Side-chain substitutions in a minibinder against a bacterial GNAT family N-acetyltransferase

Target sequence: MSATDIRKIPAQETRGLRHAILRPNQPPEMAVYPGDDDADTLHLGVYTEGRLVGVASLYREPPPDALRATTAWRLRGMAVDATLRGHGHGAALLQACMEHAARQGGSQVWCNARMTASGFYRAQGFAQRGEPFDLPGIGPHHLMWRNLGTS

Starting binder, 65 residues: MSEFVKEFAERFKGEAPFEYVLQEALESYESGEPFIFGNYEFKIRTIKDLDKTLLKLEELLRRQD

The two are predicted to dock like this:
Amino acid sequence: MSATDIRKIPAQETRGLRHAILRPNQPPEMAVYPGDDDADTLHLGVYTEGRLVGVASLYREPPPDALRATTAWRLRGMAVDATLRGHGHGAALLQACMEHAARQGGSQVWCNARMTASGFYRAQGFAQRGEPFDLPGIGPHHLMWRNLGTS
Amino acid sequence: MSEFVKEFAERFKGEAPFEYVLQEALESYESGEPFIFGNYEFKIRTIKDLDKTLLKLEELLRRQD
């Protein structure tokens, strides 16, 4: 099996997979996220055979229920080509994001995960925090988080 | 327009997703046709509807995965 090829990419390169996978019923402009151009923001892509097959983004942003003063990072825009799921690309992207956040002195990574993705995040050591919430017309979500220094 | 709409426009100047939804909401208000966003349909008949719609769209854009 070819080694996973993860690269830092510009924000613009995230838009195709974000739109196709996460926001297919929204116009392409909705795949542009707040903070995409911030200096601290990281965008990663995973490539196989020269083709971009997954993306993820990491933002310096505290969770809405900040339990204590911490340096928190938000994971957003995790999207992997459906035909290549089950090949570890999502896990590799998430691992690279967590490694970056840790190197920056971050204490945790969090995301607003679709309920259908909970199993993936739990397998990567994330836990649910707080009550689930519904985004009308989109579906149930919950805040998922993981410590970076003690996993 | 309302003070809220003016403030929204200033806050999000240069922010493509927010500028897009503002433009669409204003066009919907002026035309009377509903604004469709994902599985949402926004019926924007009054200035108050416009303010409420923009608040809801901001929440959705910030909270989505």
């Amino acid at each position: 099996m070819s080694a996973t090829d993860i690269r830092k990419i510009p924000a613009q390169e995230t838009r195709g997979l974000r739109h196709a996978i996460l926001r297919p019923n929204q116009p392409p402009e909705m795949a542009v996220y707040p903070g995409d151009d911030d200096a601290d923001t990281l965008h990663l892509g995973v490539y196989t055979e020269g083709r971009l097959v997954g993306v993820a983004s990491l933002y310096r942003e505290p969770p809405p229920d900040a339990l204590r003063a911490t340096t928190a990072w938000r994971l957003r825009g995790m999207a992997v080509d459906a035909t290549l799921r089950g090949h570890g690309h999502g896990a590799a992207l998430l691992q690279a994001c967590m490694e970056h956040a840790a190197r920056q002195g971050g204490s945790q990574v969090w995301c607003n995960a679709r309920m259908t993705a909970s199993g993936f995040y739990r397998a990567q050591g994330f836990a649910q925090r707080g009550e689930p919430f519904d985004l009308p017309g989109i579906g149930p979500h919950h805040l998922m988080w993981r410590n970076l220094g003690t996993s | 327009m309302s003070e809220f709409v003016k403030e929204f426009a200033e806050r999000f100047k240069g922010e493509a997703p927010f500028e897009y939804v503002l433009q669409e909401a204003l066009e919907s208000y002026e035309s009377g046709e509903p604004f469709i966003f994902g599985n949402y349909e926004f019926k924007i008949r009054t200035i108050k509807d416009l303010d409420k719609t923009l608040l809801k769209l901001e929440e959705l854009l910030r909270r989505q995965d």

The site on this acetyltransferase offers nonpolar surface in two places, around M30, V32 and P34, and along F133, L135, P136 and I138. It also includes the target arginines R23, R74, R76 and R114. The binder meets it with its second helix (P17, F18, Y20, V21), a two-stranded segment (F37, N39, Y40), and residues 60 to 65, which finish the third helix and form a short tail.

Every structure and every effect on binding here is computed, and none is measured. Each design is compared with the template, meaning the best design so far.

1. Basically, D65V leaves predicted binding about where it was. The binder's terminal aspartate forms a salt bridge with target R114. Valine gives that up but rests against target L22, A113 and R114, keeps the backbone hydrogen bond to target R23 and adds one to Y33. The new contacts may offset the lost charge pair. The template keeps D65.

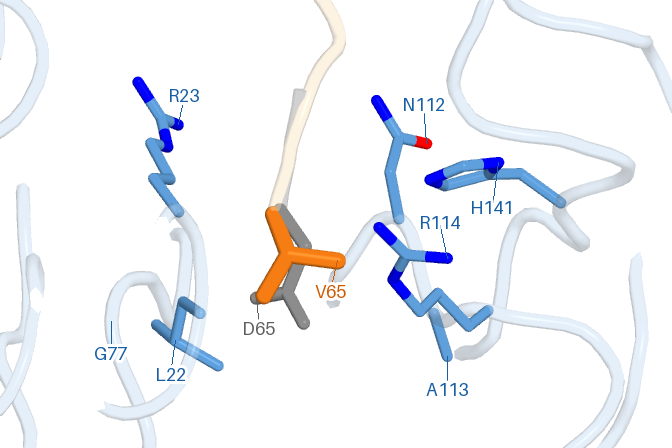
D65V near target L22, R23, A113 and R114, with the old side chain gray, the new one orange and target residues blue. Throughout, dashed lines are the polar contacts of just the one model drawn; the discussion ignores those that don't recur across predictions.

2. The predicted interaction between the target and the F37I variant benefits. On the first strand, phenylalanine and isoleucine both lie against target Q26 and M30. Elsewhere, binder P17 reaches target P34 and binder Q64 reaches target L135, while binder V21 leaves target M30. A smaller, beta-branched residue suits a strand and may let its neighbors settle differently. F37I enters the template.

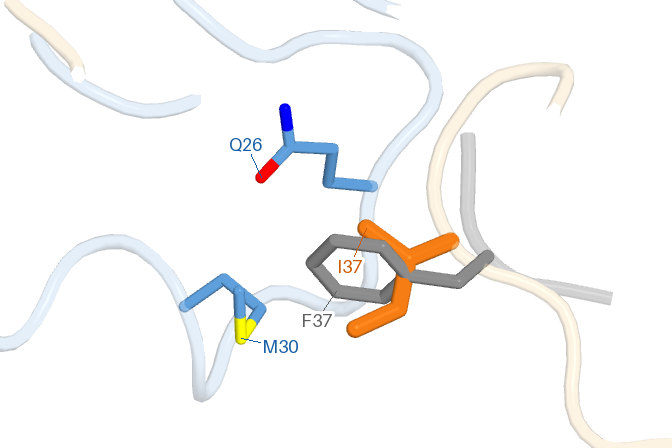
F37I beside target Q26 and M30.

3. In this binder, Q64W with D65I sharply reduces predicted binding. In the template's tail, Q64 hydrogen-bonds to target Q26 and, through backbone, to R23, R74 and R76, while D65 pairs with target R114. The variant cannot be placed reliably, so its contacts are unknown. Two bulky nonpolar residues may fit poorly among these polar partners. Neither is kept.

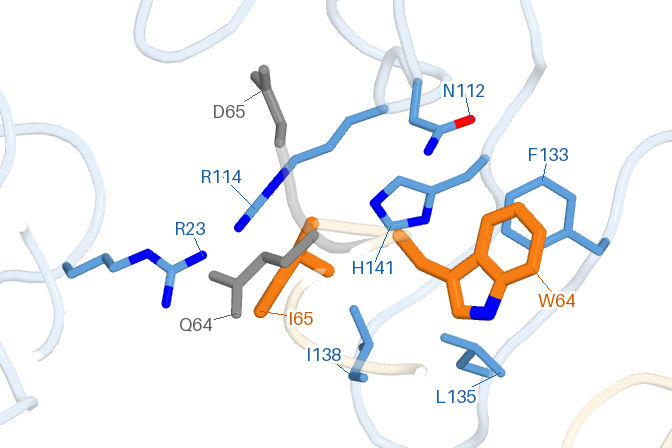
Q64W and D65I with target R23, R114, L135 and I138.

4. Variant L60K with R62K, modelled against the target, shows a loss in affinity. In the template's third helix, L60 touches target L135 and R62 makes a backbone hydrogen bond to target R74. The variant's position on the target is uncertain. Placing a charge against a leucine is a plausible cost, but the two substitutions cannot be separated. The template stands.

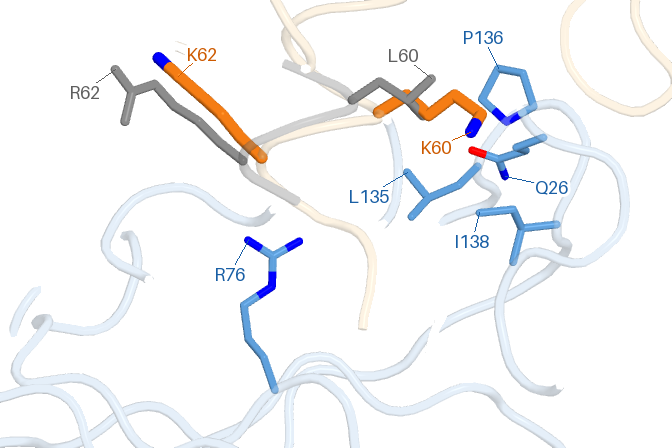
L60K and R62K with target R76, L135 and P136.

5. Think of R63M as a neutral substitution for predicted binding. At the end of the third helix, methionine preserves arginine's packing against target F133 and L135 and its backbone hydrogen bond to N112, adding another to R74. This suggests that the position uses a long aliphatic chain more than a charge. The template keeps R63.

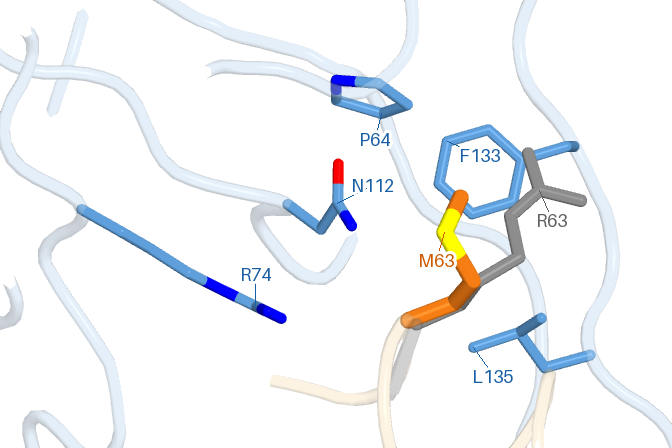
R63M with target R74, N112, F133 and L135.

6. For Q23R with Q64M, relative to the template, predicted binding improves. Binder position 23, on the second helix, goes from no steady contact to grazing target E29. In the tail, M64 gives up hydrogen bonds to target Q26 and R23 and contact with L135 and I138. It lies against target R23 and M30, keeping the backbone bonds to R74 and R76. Binder D65 also gains a salt bridge to target R23. Most of the contact changes are in the tail, but neither substitution is tested alone. Both are carried forward.

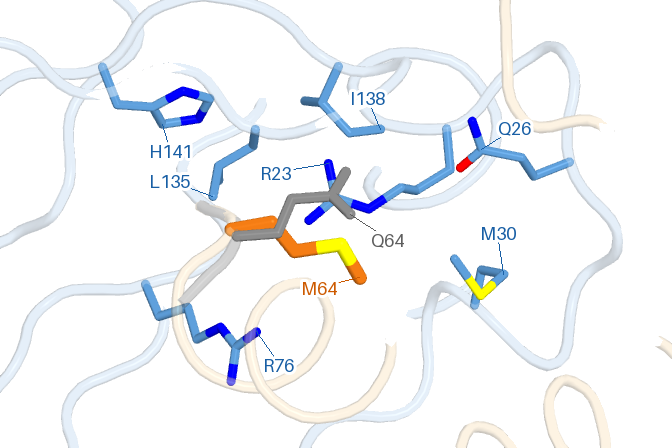
Q64M with target R23, Q26, M30 and R76.

7. Basically, D65P pushes predicted binding downward. Proline retains the backbone hydrogen bonds to target R23 and Y33 and touches H141, but cannot form aspartate's salt bridges to R23 and R114. Losing an acid shared by two arginines is a likely cost in this template. D65 stays.

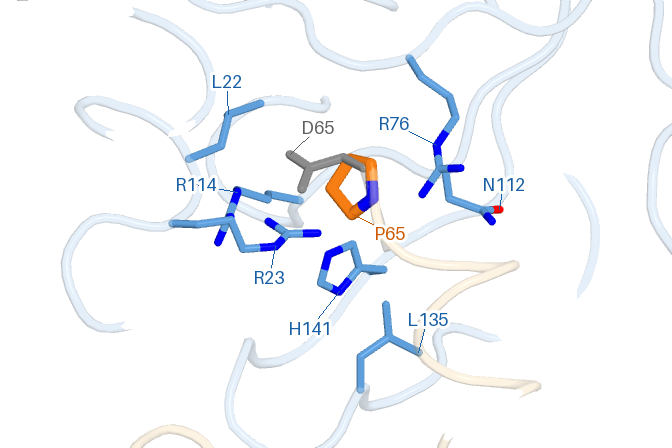
D65P with target R23, R114 and H141.

8. The modelled interaction between the target and the I37F variant suffers greatly. Isoleucine contacts target Q26, whereas the restored ring lies against M30 and P136. The tail changes too: binder M64 loses target M30, and D65 loses its salt bridge to target R23. The ring may be displacing its neighbor from the target methionine. The result agrees with design 2, and I37 stays.

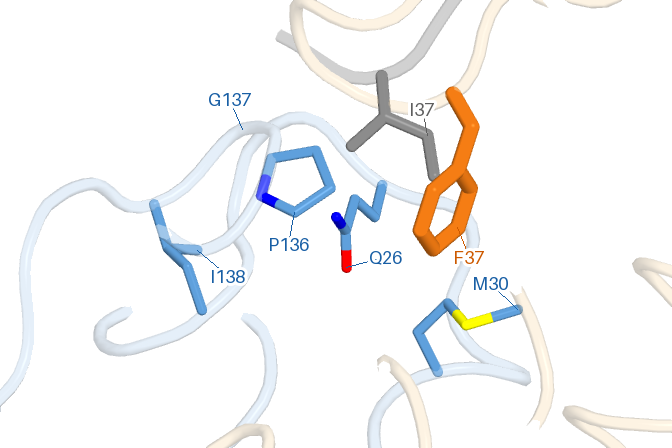
I37F with target Q26, M30 and P136.

9. In this binder, I37W with R62D reduces predicted binding. Tryptophan keeps contact with target Q26 and adds M30, which binder M64 again loses. D62 retains the backbone bond to target R74 and adds one to R76, but brings its negative charge near target E61. Aromatic bulk, charge repulsion or both could be responsible. Neither is adopted.

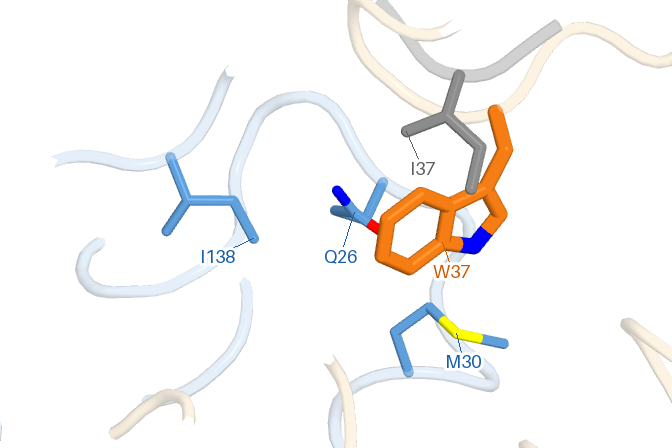
I37W with target Q26, M30 and I138, the old binder laid onto the new pose.

10. Variant R63M with D65P gives a computed loss in affinity. M63 covers target F133 and L135 as arginine does. P65 touches target R114 and H141 but forfeits the salt bridges, and binder M64 leaves target M30. Since D65P alone also sets this template back, proline is the likelier cause. The template is unchanged.

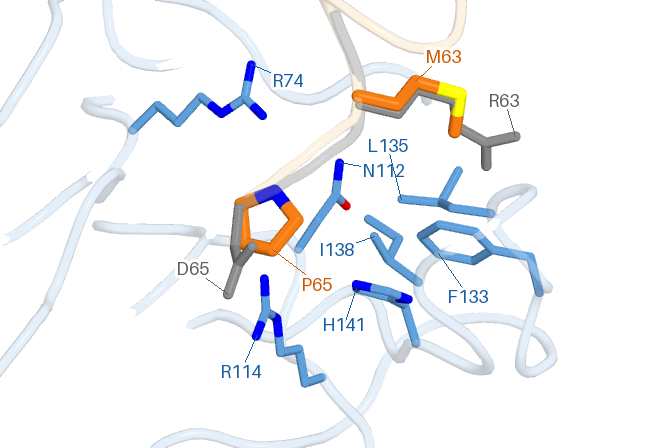
R63M and D65P with target R114, F133, L135 and H141.

11. Think of I37F with Y40I as a downgrade to expected binding. Position 37 trades target Q26 for M30, while binder L61 and M64 both lose that methionine. On the second strand, I40 touches target P136 as tyrosine does. Design 8 shows that F37 suffices for a loss, so this pair says little about I40. Both are dropped.

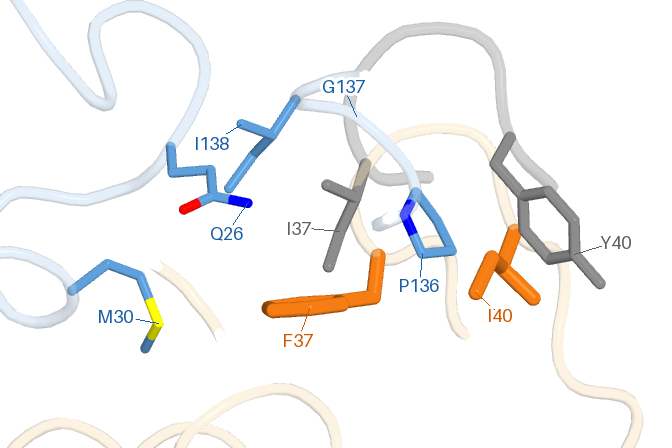
I37F and Y40I with target Q26, M30 and P136.

12. For F42W with R62E, relative to the template, predicted binding deteriorates. On the second strand, W42 turns a glancing contact with target P136 into packing. E62 keeps the backbone bond to target R74, but binder M64 loses its own bond to R74 and its contact with M30, and D65 loses its salt bridge to target R23. As in design 9, an acid at 62 accompanies a loss, though neither design isolates it. The template stands.

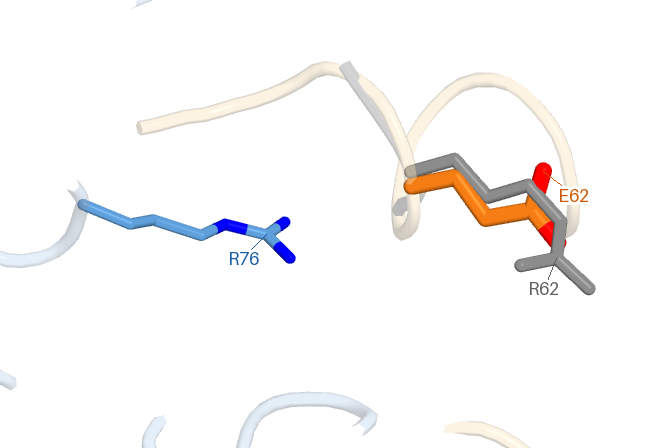
R62E beside target R76.

13. Basically, Y40I alone pushes computed binding downward. Isoleucine keeps tyrosine's contact with target P136 and adds G137, while binder M64 slips off target M30. The local contacts do not explain the loss; touching more residues need not mean a better fit. The substitution is not kept.

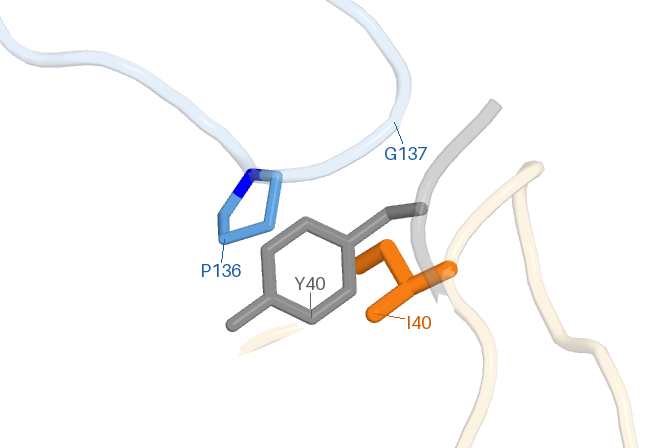
Y40I beside target P136 and G137.

14. The predicted interaction between the target and the variant with L61I and R63M benefits. On the third helix, I61 keeps leucine's contact with target M30 and its backbone bond to R76, and also reaches P34. M63 behaves as in design 5, and binder P17 and V21 both gain target M30. R63M was neutral on an earlier template, which hints at a role for I61, but L61I is never tested alone. Both enter the template.

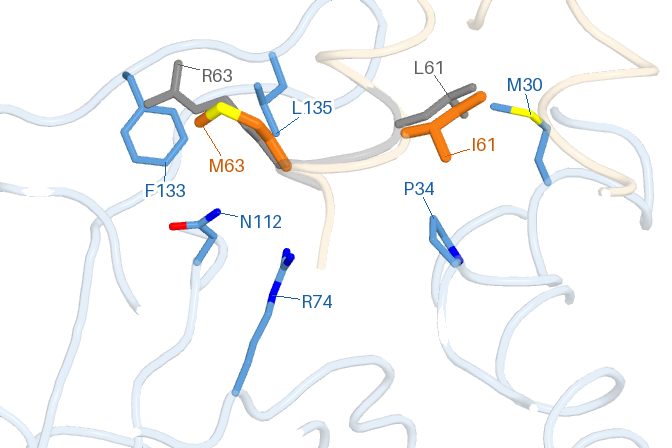
L61I and R63M with target M30, P34, F133 and L135.

15. In this binder, Y40L boosts predicted binding. Leucine lies against target P136 and G137, where tyrosine meets only P136, and binder N39 now packs against G137 too. The gain comes although binder Y20 and V21 leave target M30 and D65 loses its salt bridge to target R23. Isoleucine reached the same two residues in design 13 and fared worse, so side-chain shape or the changed template may make the difference. Y40L is carried forward.

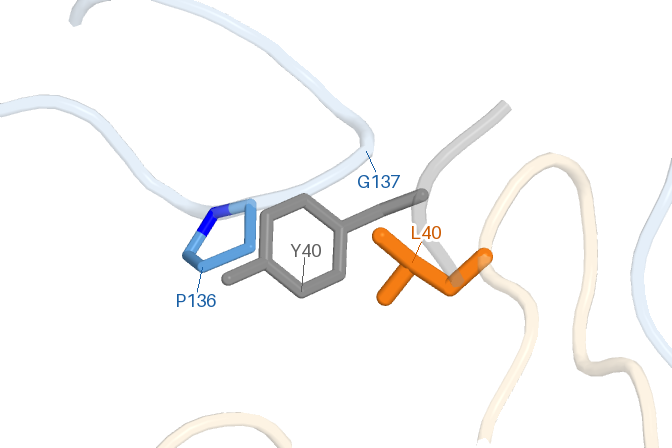
Y40L beside target P136 and G137.

16. Variant I37N, modelled against the target, shows essentially no change in affinity. Asparagine exchanges isoleucine's packing against target M30 for a hydrogen bond to Q26, and binder D65 regains its salt bridge to target R23. Taken with the aromatic variants, this suggests that modest size matters more at 37 than nonpolar character. I37 stays.

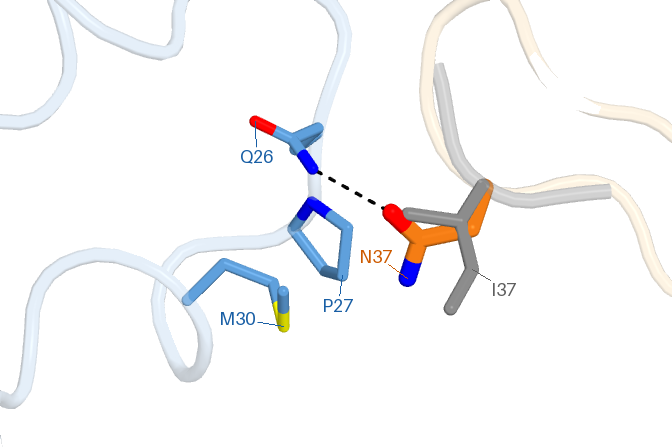
I37N with target Q26, P27 and M30.

17. For D65P, relative to the present template, predicted binding persists about unchanged. Proline again keeps the backbone bonds to target R23 and Y33, exchanging the contact and salt bridge with R114 for packing against H141. Here the aspartate has no salt bridge to target R23 to lose, which may be why replacing it costs less than in designs 7 and 10. D65 stays.

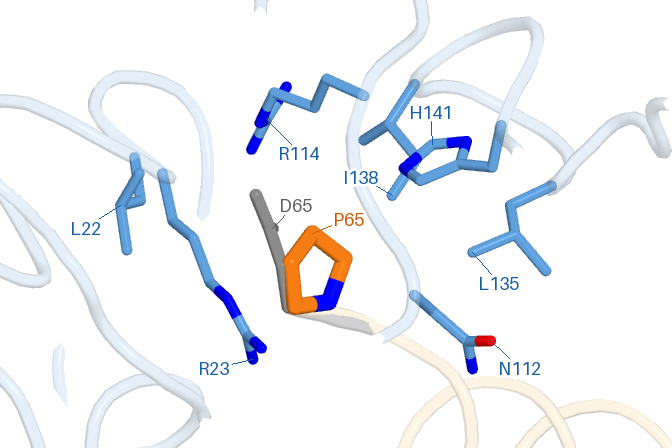
D65P with target L22, R23, R114 and H141.

The best design overall is design 15, which carries Q23R, F37I, Y40L, L61I, R63M and Q64M. Its predicted binding is far better than that of the start, and its interface is modelled with confidence.

Final sequence: MSEFVKEFAERFKGEAPFEYVLREALESYESGEPFIIGNLEFKIRTIKDLDKTLLKLEELIRMMD

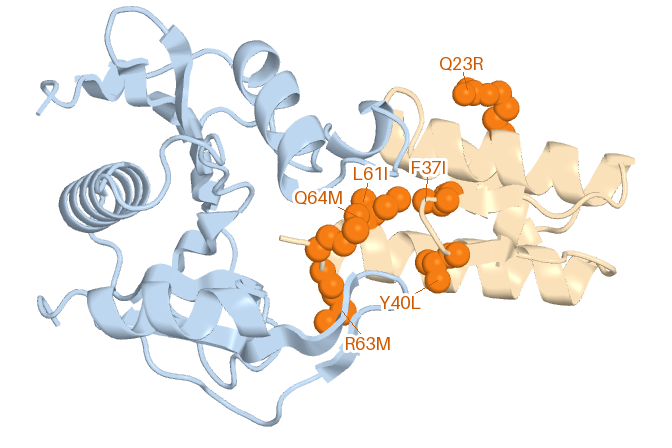
The whole final complex, with the target pale blue, the binder pale orange and side chains that differ from the start as orange spheres.

The predictions favor a binder whose residues 61 to 65 make backbone hydrogen bonds with target R23, Y33, R74, R76 and N112, supported by aliphatic side chains. L60 and M63 cover the target's F133 and L135 patch, I61 meets target M30 and P34, and M64 meets target R23 and I138, although the gains at 61, 63 and 64 all come from paired substitutions. Aspartate at 65 suits target R114, with valine or proline matching it on particular templates.

Outside the tail, the predictions favor a compact residue at 37, isoleucine or asparagine, and leucine at 40 against target P136 and G137. Binder A16, P17, F18 and Y20, never varied here, cover the target stretch from P27 to P34. The predictions disfavor an aromatic ring at 37, isoleucine at 40, and proline at 65 when the aspartate bridges both arginines. On the weaker evidence of paired substitutions, they also disfavor lysine at 60, an acid at 62, and bulky nonpolar residues at 64 and 65 together.